The starting design is a nanobody directed at a DUF4430 domain-containing protein from Burkholderia ubonensis.

Target sequence: MTTVFDLLTADGMSPALNPQWQGSGASLFITAVGGVEANQGGNGYWWVYFVNGQMPDVACAVYTLQPGDSVAWDYKHYSSGLKQAVHPPLV

Starting nanobody: QVQLAESGGGLVQPGGSLRLSCSASGGLTLILIMGWYRQAPGKQRELVASILIVGKVITNYADSVKGRFTISRDNVEKRVYLEMNNLKPEDTAVYYCNAESFLREYWGQGTQVTVSS

Here is the predicted structure of the unmutated complex.
């Protein structure tokens, strides 16, 4: 079984990617790609991945790929509180 | 599905201390930020403190609690703590744990903190 993390860190990937991470499993967090640090200086930009154009909500180390899946990585801004709430806010 | 469980609320006298705890469980969601909000009767819910769960430790505090409250994390146990010292009557509120992933927010059920003589 191959995960998105396995793909990113595969020996055949470009050395320029040089991914860095902390933690493991469901807590694994990518801290840098291509020398660009996640949330550098608190800037709110993070390394995120997409599978078939959709952004999963789990660590890349626990997303298992299926044959034919397309994976992309991007460095995207995140602002706290812009997400879909799981529970309505209390009024 | 992520579930948040709070503990540590209660009744204390002015000047007292409490420690709130929140644990996150239930699923594989990558949580980025956790924190505490509070809501007193008749008031809007306000951020009390937040802490970045991933990467370097970065905290944020409401001005009204700086120097008195400390937020911390235990990433192994998937917990955050709020140490509340020198409590004042105006700190009386229901305190809610909050967690954010890239896509969603999660809220606890709340724990009452009452500061009264």
């Amino acid at each position: 079984m191959t995960t998105v993390f396995d793909l990113l860190t595969a020996d055949g990937m470009s050395p320029a990617l040089n991914p860095q991470w902390q933690g493991s499993g469901a807590s694994l967090f990518i801290t840098a790609v291509g020398g660009v640090e996640a949330n550098q200086g608190g800037n709110g930009y993070w390394w995120v991945y997409f599978v078939n154009g959709q952004m999963p909500d789990v660590a890349c180390a626990v997303y298992t790929l299926q044959p034919g899946d397309s994976v992309a990585w991007d460095y995207k801004h995140y602002s706290s509180g812009l997400k879909q709430a799981v529970h309505p806010p209390l009024v | 599905q992520v579930q948040l469980a709070e503990s540590g609320g209660g009744l204390v006298q002015p000047g007292g201390s409490l420690r709130l705890s929140c644990s996150a469980s239930g699923g594989l969601t990558l949580i980025l930020i956790m924190g505490w909000y509070r809501q007193a009767p008749g008031k809007q819910r306000e951020l009390v403190a937040s802490i970045l769960i991933v990467g370097k430790v970065i905290t944020n505090y409401a001005d009204s609690v700086k120097g008195r409250f400390t937020i911390s994390r235990d990433n192994v146990e998937k917990r955050v703590y709020l140490e509340m010292n020198n409590l004042k009557p105006e700190d009386t509120a229901v305190y809610y744990c909050n967690a954010e992933s890239f896509l969603r927010e999660y809220w606890g059920q709340g724990t009452q903190v009452t500061v009264s003589s």

Each chain is numbered sequentially, without an antibody numbering scheme, and every mutation is in the binder. All structures and outcomes here are computed, so real binding may differ.

All three of the binder's CDR loops meet the target. CDR1 lies along the target's Ser27, Asp57, Val58, Val62 and Tyr78, while CDR2 covers its strand residues Phe29 and Trp46. In CDR3, Phe102 nestles among the target's Trp46, Val48, Met55 and Tyr78, with Glu100 and Ser101 making polar contacts beside it.

## Candidate 1: position 100

What does Glu100→Asp in CDR3 do?

Prediction: It is expected to hurt. Glutamate hydrogen-bonds to the target's Tyr78, Ser80 and Gly81 backbone and forms a salt bridge with its Lys83. Aspartate keeps only Lys83, probably because it is one carbon too short for the rest. The binder shifts, its Asn98 gaining a bond to Lys83 and its Leu32 leaving Tyr78.

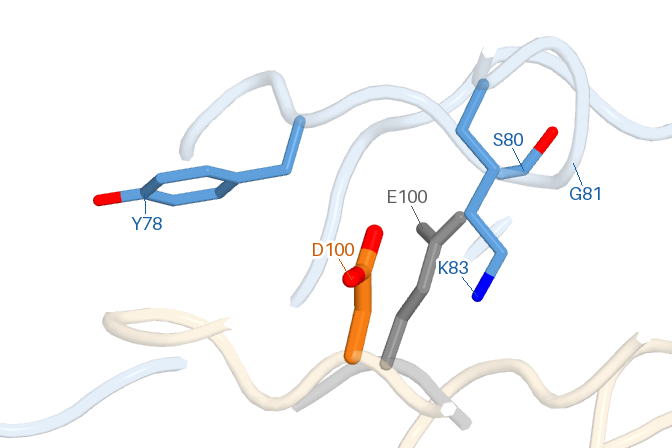
Glu100→Asp beside target Tyr78, Ser80, Gly81 and Lys83, with the old side chain gray, the new one orange and target residues blue. Dashes in these pictures mark polar contacts in a single prediction; the text follows the consensus of the predictions, so the two can differ.

## Candidate 2: position 103

How does Leu103→Tyr in CDR3 fare?

Prediction: The design is much less likely to bind, by the model. Leucine rests against the target's Met55 and Asp57. With tyrosine, no reliable binding arrangement emerges, perhaps because the larger, rigid ring cannot fit against this loop.

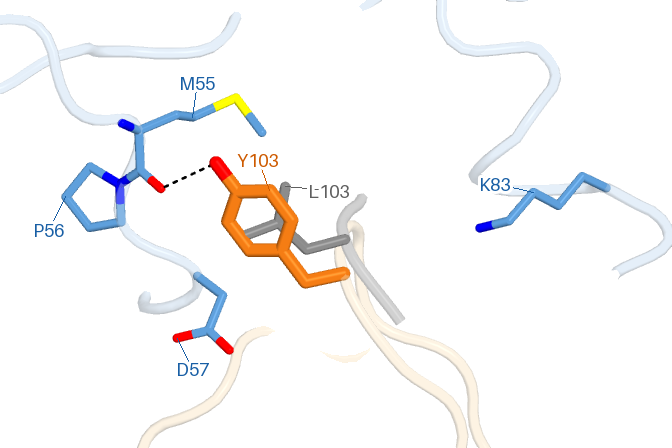
Leu103→Tyr with target Met55, Pro56, Asp57 and Lys83.

## Candidate 3: position 30

What follows from Leu30→Pro in CDR1?

Prediction: It is predicted to be harmful. Leucine touches the target's Ser27, and its backbone hydrogen-bonds to the backbone of target Asp57. Proline lacks an amide hydrogen and constrains the loop, either of which could disrupt that pairing. The variant's placement is uncertain.

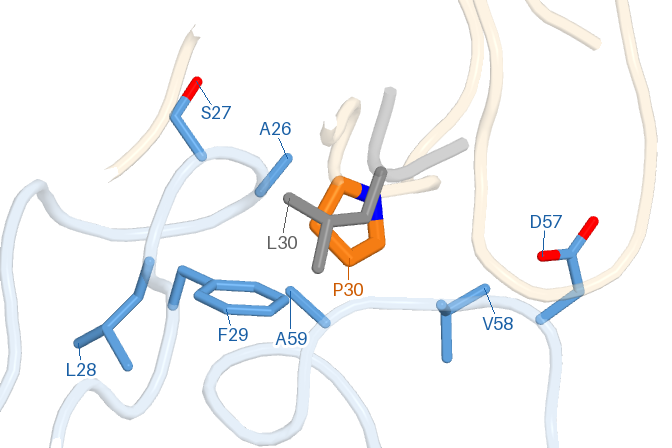
Leu30→Pro with target residues Ala26 to Phe29 and Asp57 to Ala59.

## Candidate 4: position 32

What is the effect of Leu32→Ile in CDR1?

Prediction: It is expected to help, and becomes the running best. Both side chains lie against the target's Tyr78, so the new contacts are elsewhere: binder Ile33 meets target Lys83, and binder Leu47 and Asn98 meet target Leu82. Isoleucine branches closer to the backbone, which may seat the binder better against this helix.

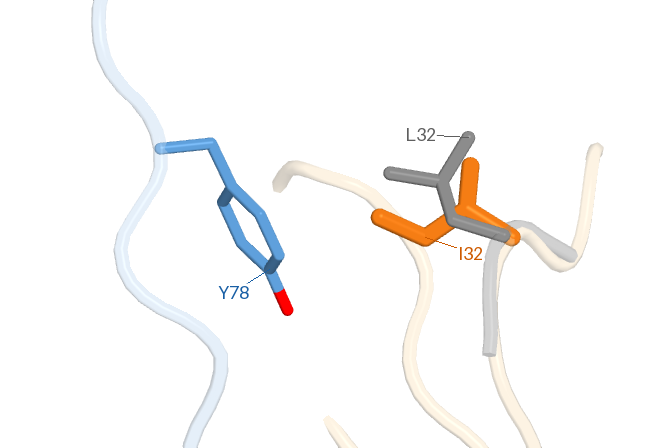
Leu32→Ile beside target Tyr78.

## Candidate 5: position 101

What happens with Ser101→Trp in CDR3?

Prediction: It is predicted to be very harmful. In the running best, serine hydrogen-bonds to the target's Asp57 and, through its backbone, to target Tyr78. Tryptophan removes the hydroxyl and adds bulk where room is probably scarce, and the model finds no convincing complex.

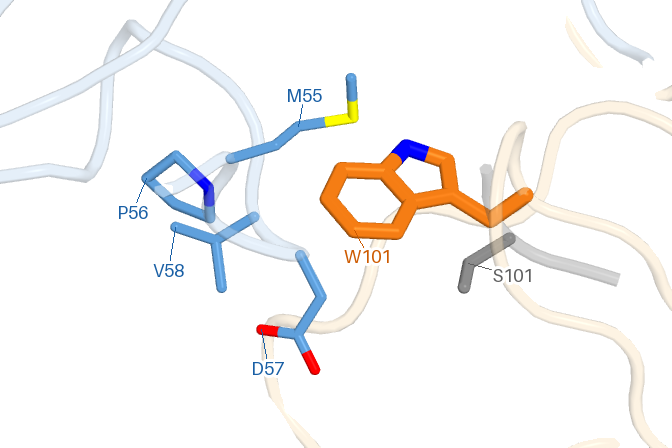
Ser101→Trp with target Met55, Pro56, Asp57 and Val58.

## Candidate 6: position 29

How does Thr29→Leu in CDR1 compare?

Prediction: By the model, binding is less likely. Threonine only grazes the target's Asp57 and Val58. Leucine presses against Asp57, while binder Ile33 loses target Lys83. A hydrophobic group gains little beside a carboxylate, though these contacts do not fully explain the decline.

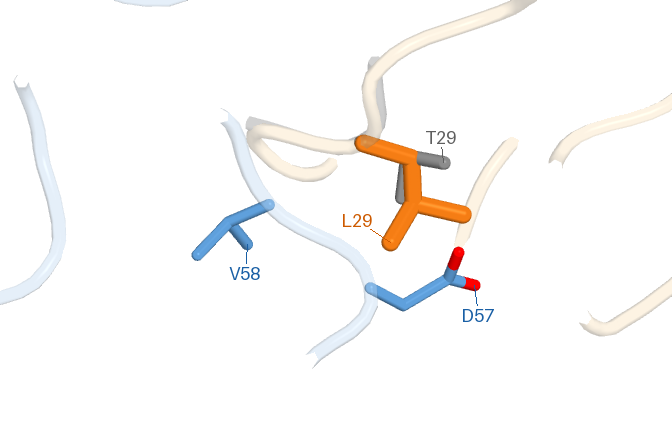
Thr29→Leu beside target Asp57 and Val58.

## Candidate 7: position 103

What does Leu103→Asn in CDR3 bring?

Prediction: This mutation is expected to hurt. Asparagine keeps leucine's contacts with target Met55 and Asp57 and adds hydrogen bonds to the backbone of target Met55 and Pro56. Binder Thr29 and Leu47 also gain contacts, though Ile33 loses target Lys83. Leucine's nonpolar cover over the methionine may be worth more than bonds that water could equally supply.

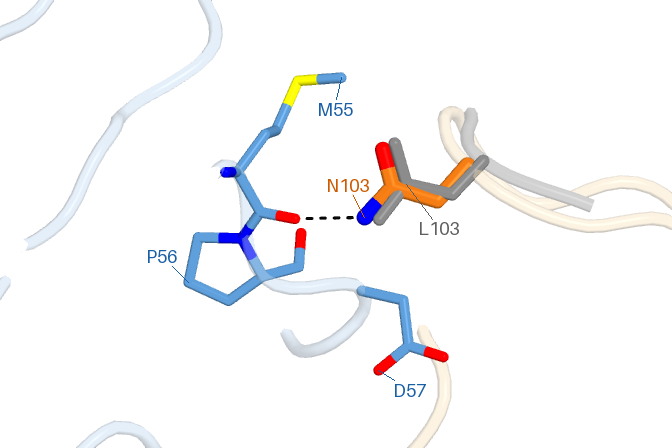
Leu103→Asn with target Met55, Pro56 and Asp57.

## Candidate 8: positions 52 and 57

How does Leu52→Asp + Val57→Gly in CDR2 turn out?

Prediction: The pair is predicted to be helpful, and both mutations enter the running best. Leucine lay against the target's Trp46, whereas aspartate hydrogen-bonds to its Asn39 and forms a salt bridge with its Lys83. Binder position 57 has no stable target contact before or after, though glycine may loosen the loop. Binder Lys56 gains a salt bridge to target Glu37, and binder Ile33 loses target Ser80. This comparison cannot divide the credit between the mutations.

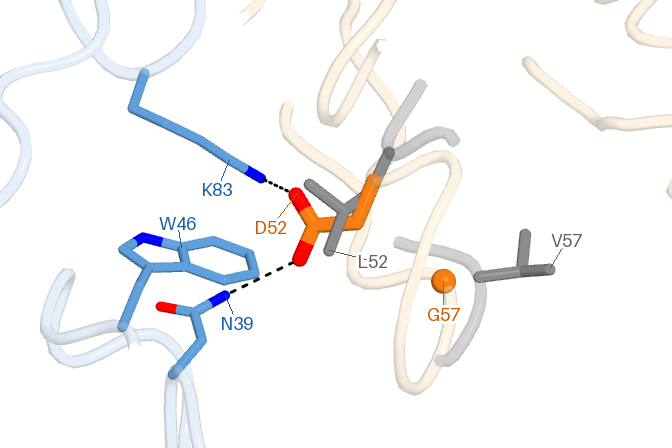
Leu52→Asp + Val57→Gly with target Asn39, Trp46 and Lys83.

## Candidate 9: position 52

What comes of Asp52→Thr in CDR2?

Prediction: The model makes this design less likely to bind. Threonine touches the target's Trp46 but gives up the bonds to its Asn39 and Lys83. A new contact between binder Ile58 and target Gly42 does not compensate, suggesting that aspartate's polar links matter.

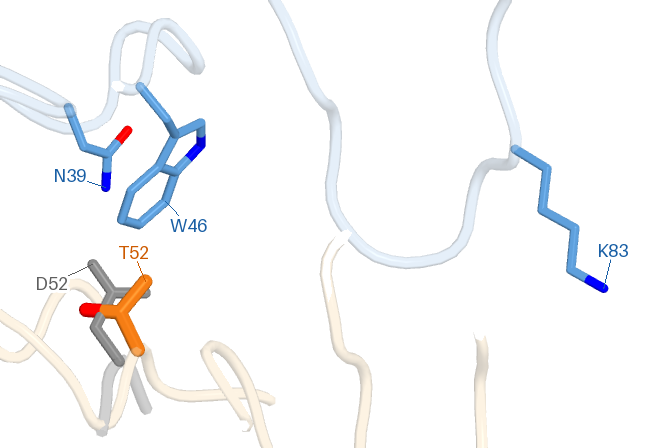
Asp52→Thr with target Asn39, Trp46 and Lys83.

## Candidate 10: position 29

What does Thr29→Asp in CDR1 change?

Prediction: It is predicted to be harmless but no better, so threonine stays. Aspartate sits more closely against target Asp57, bringing like charges together. Binder Leu30 loses target Val58, while the backbones of binder Phe102 and Leu103 gain hydrogen bonds to Asp57. Gains and losses may cancel.

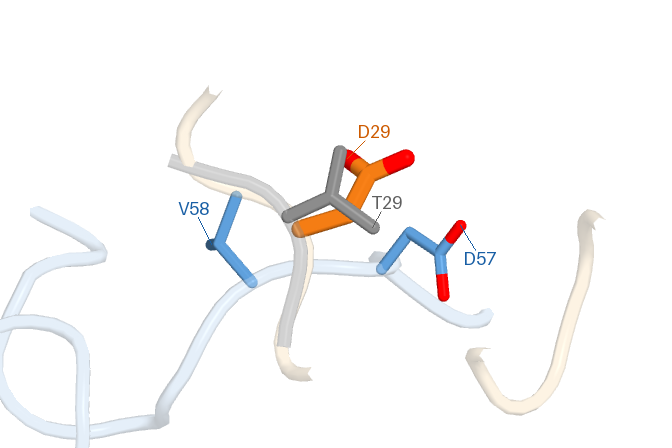
Thr29→Asp beside target Asp57 and Val58.

## Candidate 11: position 54

What is the result of Val54→Asn in CDR2?

Prediction: The swap is expected to hurt. Valine contacts both Phe29 and Trp46 of the target, and asparagine retains only Phe29. A polar amide is probably a poorer match for these aromatic rings.

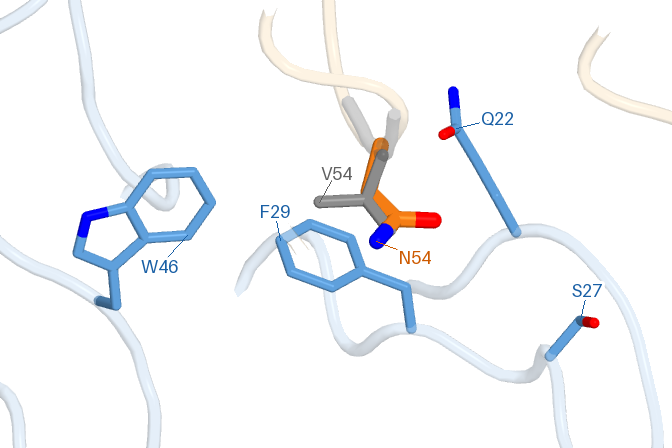
Val54→Asn with target Gln22, Ser27, Phe29 and Trp46.

## Candidate 12: positions 52 and 104

How does Asp52→Pro + Arg104→Leu, in CDR2 and CDR3, fare?

Prediction: Binding is far less likely, by the model, which cannot place the binder with confidence. Proline cannot reproduce aspartate's bonds to target Asn39 and Lys83, and may distort the loop. Leucine replaces an arginine that only brushed target Asp57. Either mutation or both could be responsible.

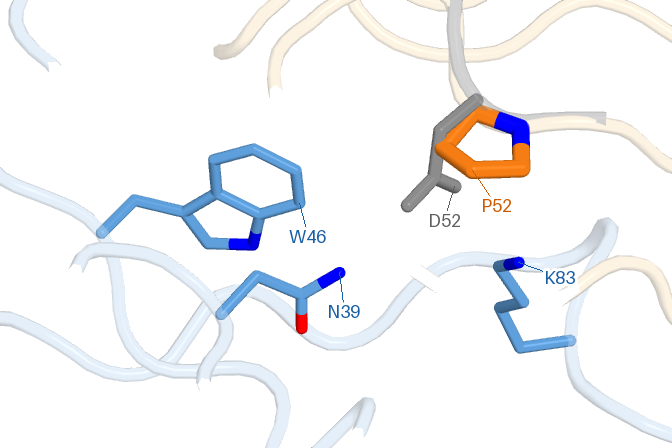
Asp52→Pro, laid onto the earlier design's pose, with target Asn39, Trp46 and Lys83.

## Candidate 13: position 101

What does Ser101→Tyr in CDR3 do?

Prediction: It is expected to hurt badly. Serine's links to target Asp57 and Tyr78 give way to a complex with no dependable arrangement. Tyrosine has a hydroxyl too, but at the far end of a ring. Together with the tryptophan result, this suggests that the site needs a small residue.

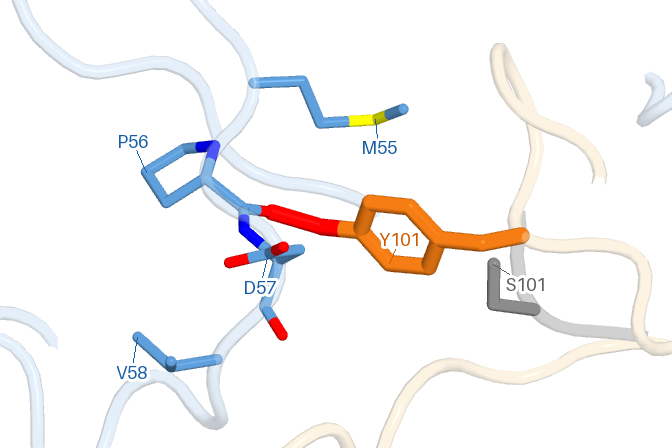
Ser101→Tyr with target Met55, Pro56, Asp57 and Val58.

## Candidate 14: position 52

What follows from Asp52→Asn in CDR2?

Prediction: It is predicted to be very harmful. Asparagine has a similar shape but no charge. It loses the salt bridge to target Lys83 and the hydrogen bond to target Asn39, only skimming Asn39 and Trp46. The binder shifts: its Trp107 reaches target Pro88, but its Ile33 and Tyr37 leave target Leu82, and Tyr37 loses its bond to the target's Gly81 backbone. The charge seems important, and threonine may have suffered less because it leaned on Trp46.

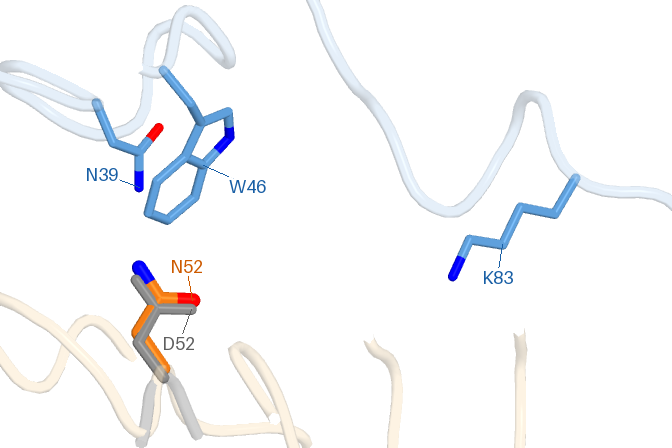
Asp52→Asn with target Asn39, Trp46 and Lys83.

## Candidate 15: positions 29 and 54

What happens with Thr29→Tyr + Val54→Ile, in CDR1 and CDR2?

Prediction: The model finds this pair much less likely to bind, and yields no trustworthy placement. Threonine lightly touched target Asp57 and Val58, and valine sat against target Phe29 and Trp46. Both replacements are larger, so crowding is plausible, but neither can be singled out.

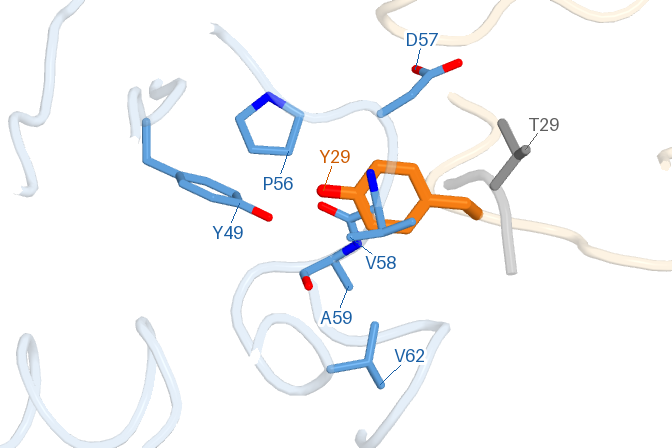
Thr29→Tyr, laid onto the earlier design's pose, with target Tyr49, Pro56 to Ala59 and Val62.

## Candidate 16: positions 100 and 103

How does Glu100→Ser + Leu103→Thr in CDR3 compare?

Prediction: The combination is expected to hurt. Glutamate by now hydrogen-bonds to the target's Tyr78 and Ser80 and the backbone of its Gly81 and Leu82, whereas serine scarcely reaches Tyr78 and Ser80. Threonine keeps leucine's contacts with target Met55 and Asp57. The binder shifts, its Thr29 meeting Asp57 while its Ile33, Tyr37 and Leu47 lose contacts with the target's Gly81–Leu82 stretch. Losing glutamate's reach is a plausible cause, though threonine may contribute.

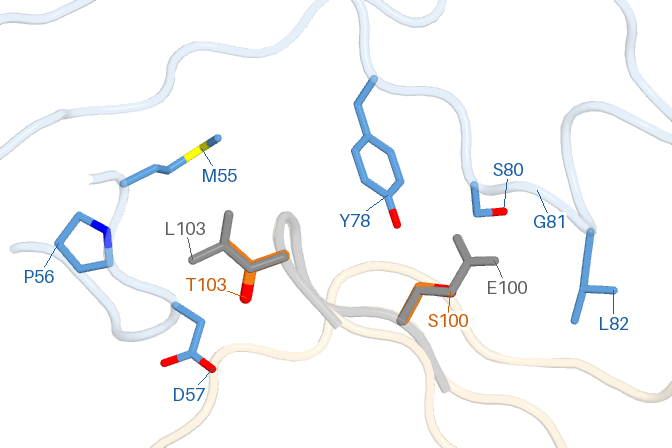
Glu100→Ser + Leu103→Thr with target Met55 to Asp57, Tyr78 and Ser80 to Leu82.

## Candidate 17: position 104

What is the effect of Arg104→Asn in CDR3?

Prediction: It is expected to help, and joins the running best. Despite its opposite charge, arginine hardly engages target Asp57. Asparagine hydrogen-bonds to it, and the backbone of binder Leu103 gains a bond to it as well. The shorter side chain seems better placed to reach the carboxylate.

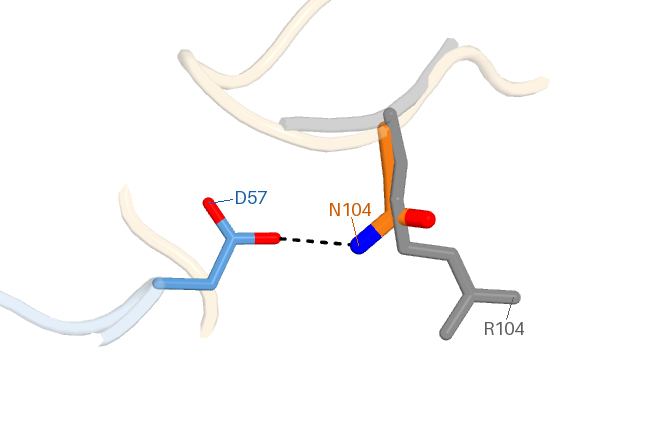
Arg104→Asn beside target Asp57.

## What this target wants

The best design overall carries Leu32→Ile + Leu52→Asp + Val57→Gly + Arg104→Asn. By the model, it is far more likely to bind than the starting design, and its interface is confidently predicted.

Final nanobody: QVQLAESGGGLVQPGGSLRLSCSASGGLTLIIIMGWYRQAPGKQRELVASIDIVGKGITNYADSVKGRFTISRDNVEKRVYLEMNNLKPEDTAVYYCNAESFLNEYWGQGTQVTVSS

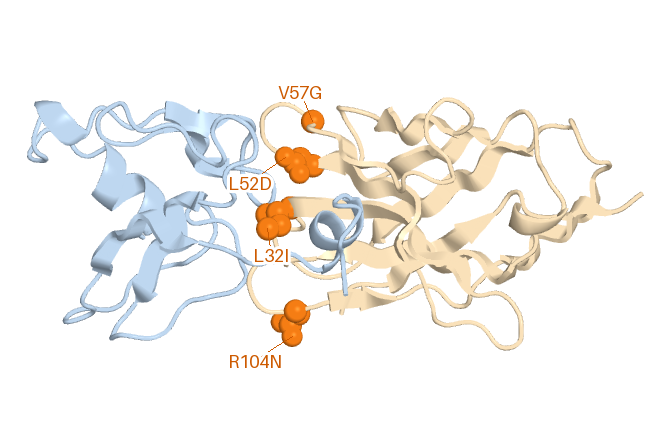
The final complex, with the target pale blue, the binder pale orange and the side chains that differ from the start as orange spheres.

The predictions favor hydrophobic side chains over the target's aromatic and methionine surface: binder Val54 against Phe29 and Trp46, Ile32 against Tyr78, and Leu103 against Met55. Binder Phe102 lies at the center of this surface, though it is never varied.

Around that core, they favor polar groups of the right length and charge. Binder position 52 does best with aspartate, facing target Asn39 and Lys83. Position 100 does best with glutamate, long enough to reach target Tyr78 and Ser80 and the start of the neighboring helix, where binder Ile33, Tyr37 and Leu47 gather around target Leu82. Target Asp57 is best met by the small polar side chains of binder Ser101 and Asn104, together with the backbones of Leu30 and Leu103.

The predictions argue against large aromatic rings at binder positions 101 and 103, proline at 30, leucine at 29, asparagine at 54 or 103, a shorter side chain at 100, and removing the negative charge at 52.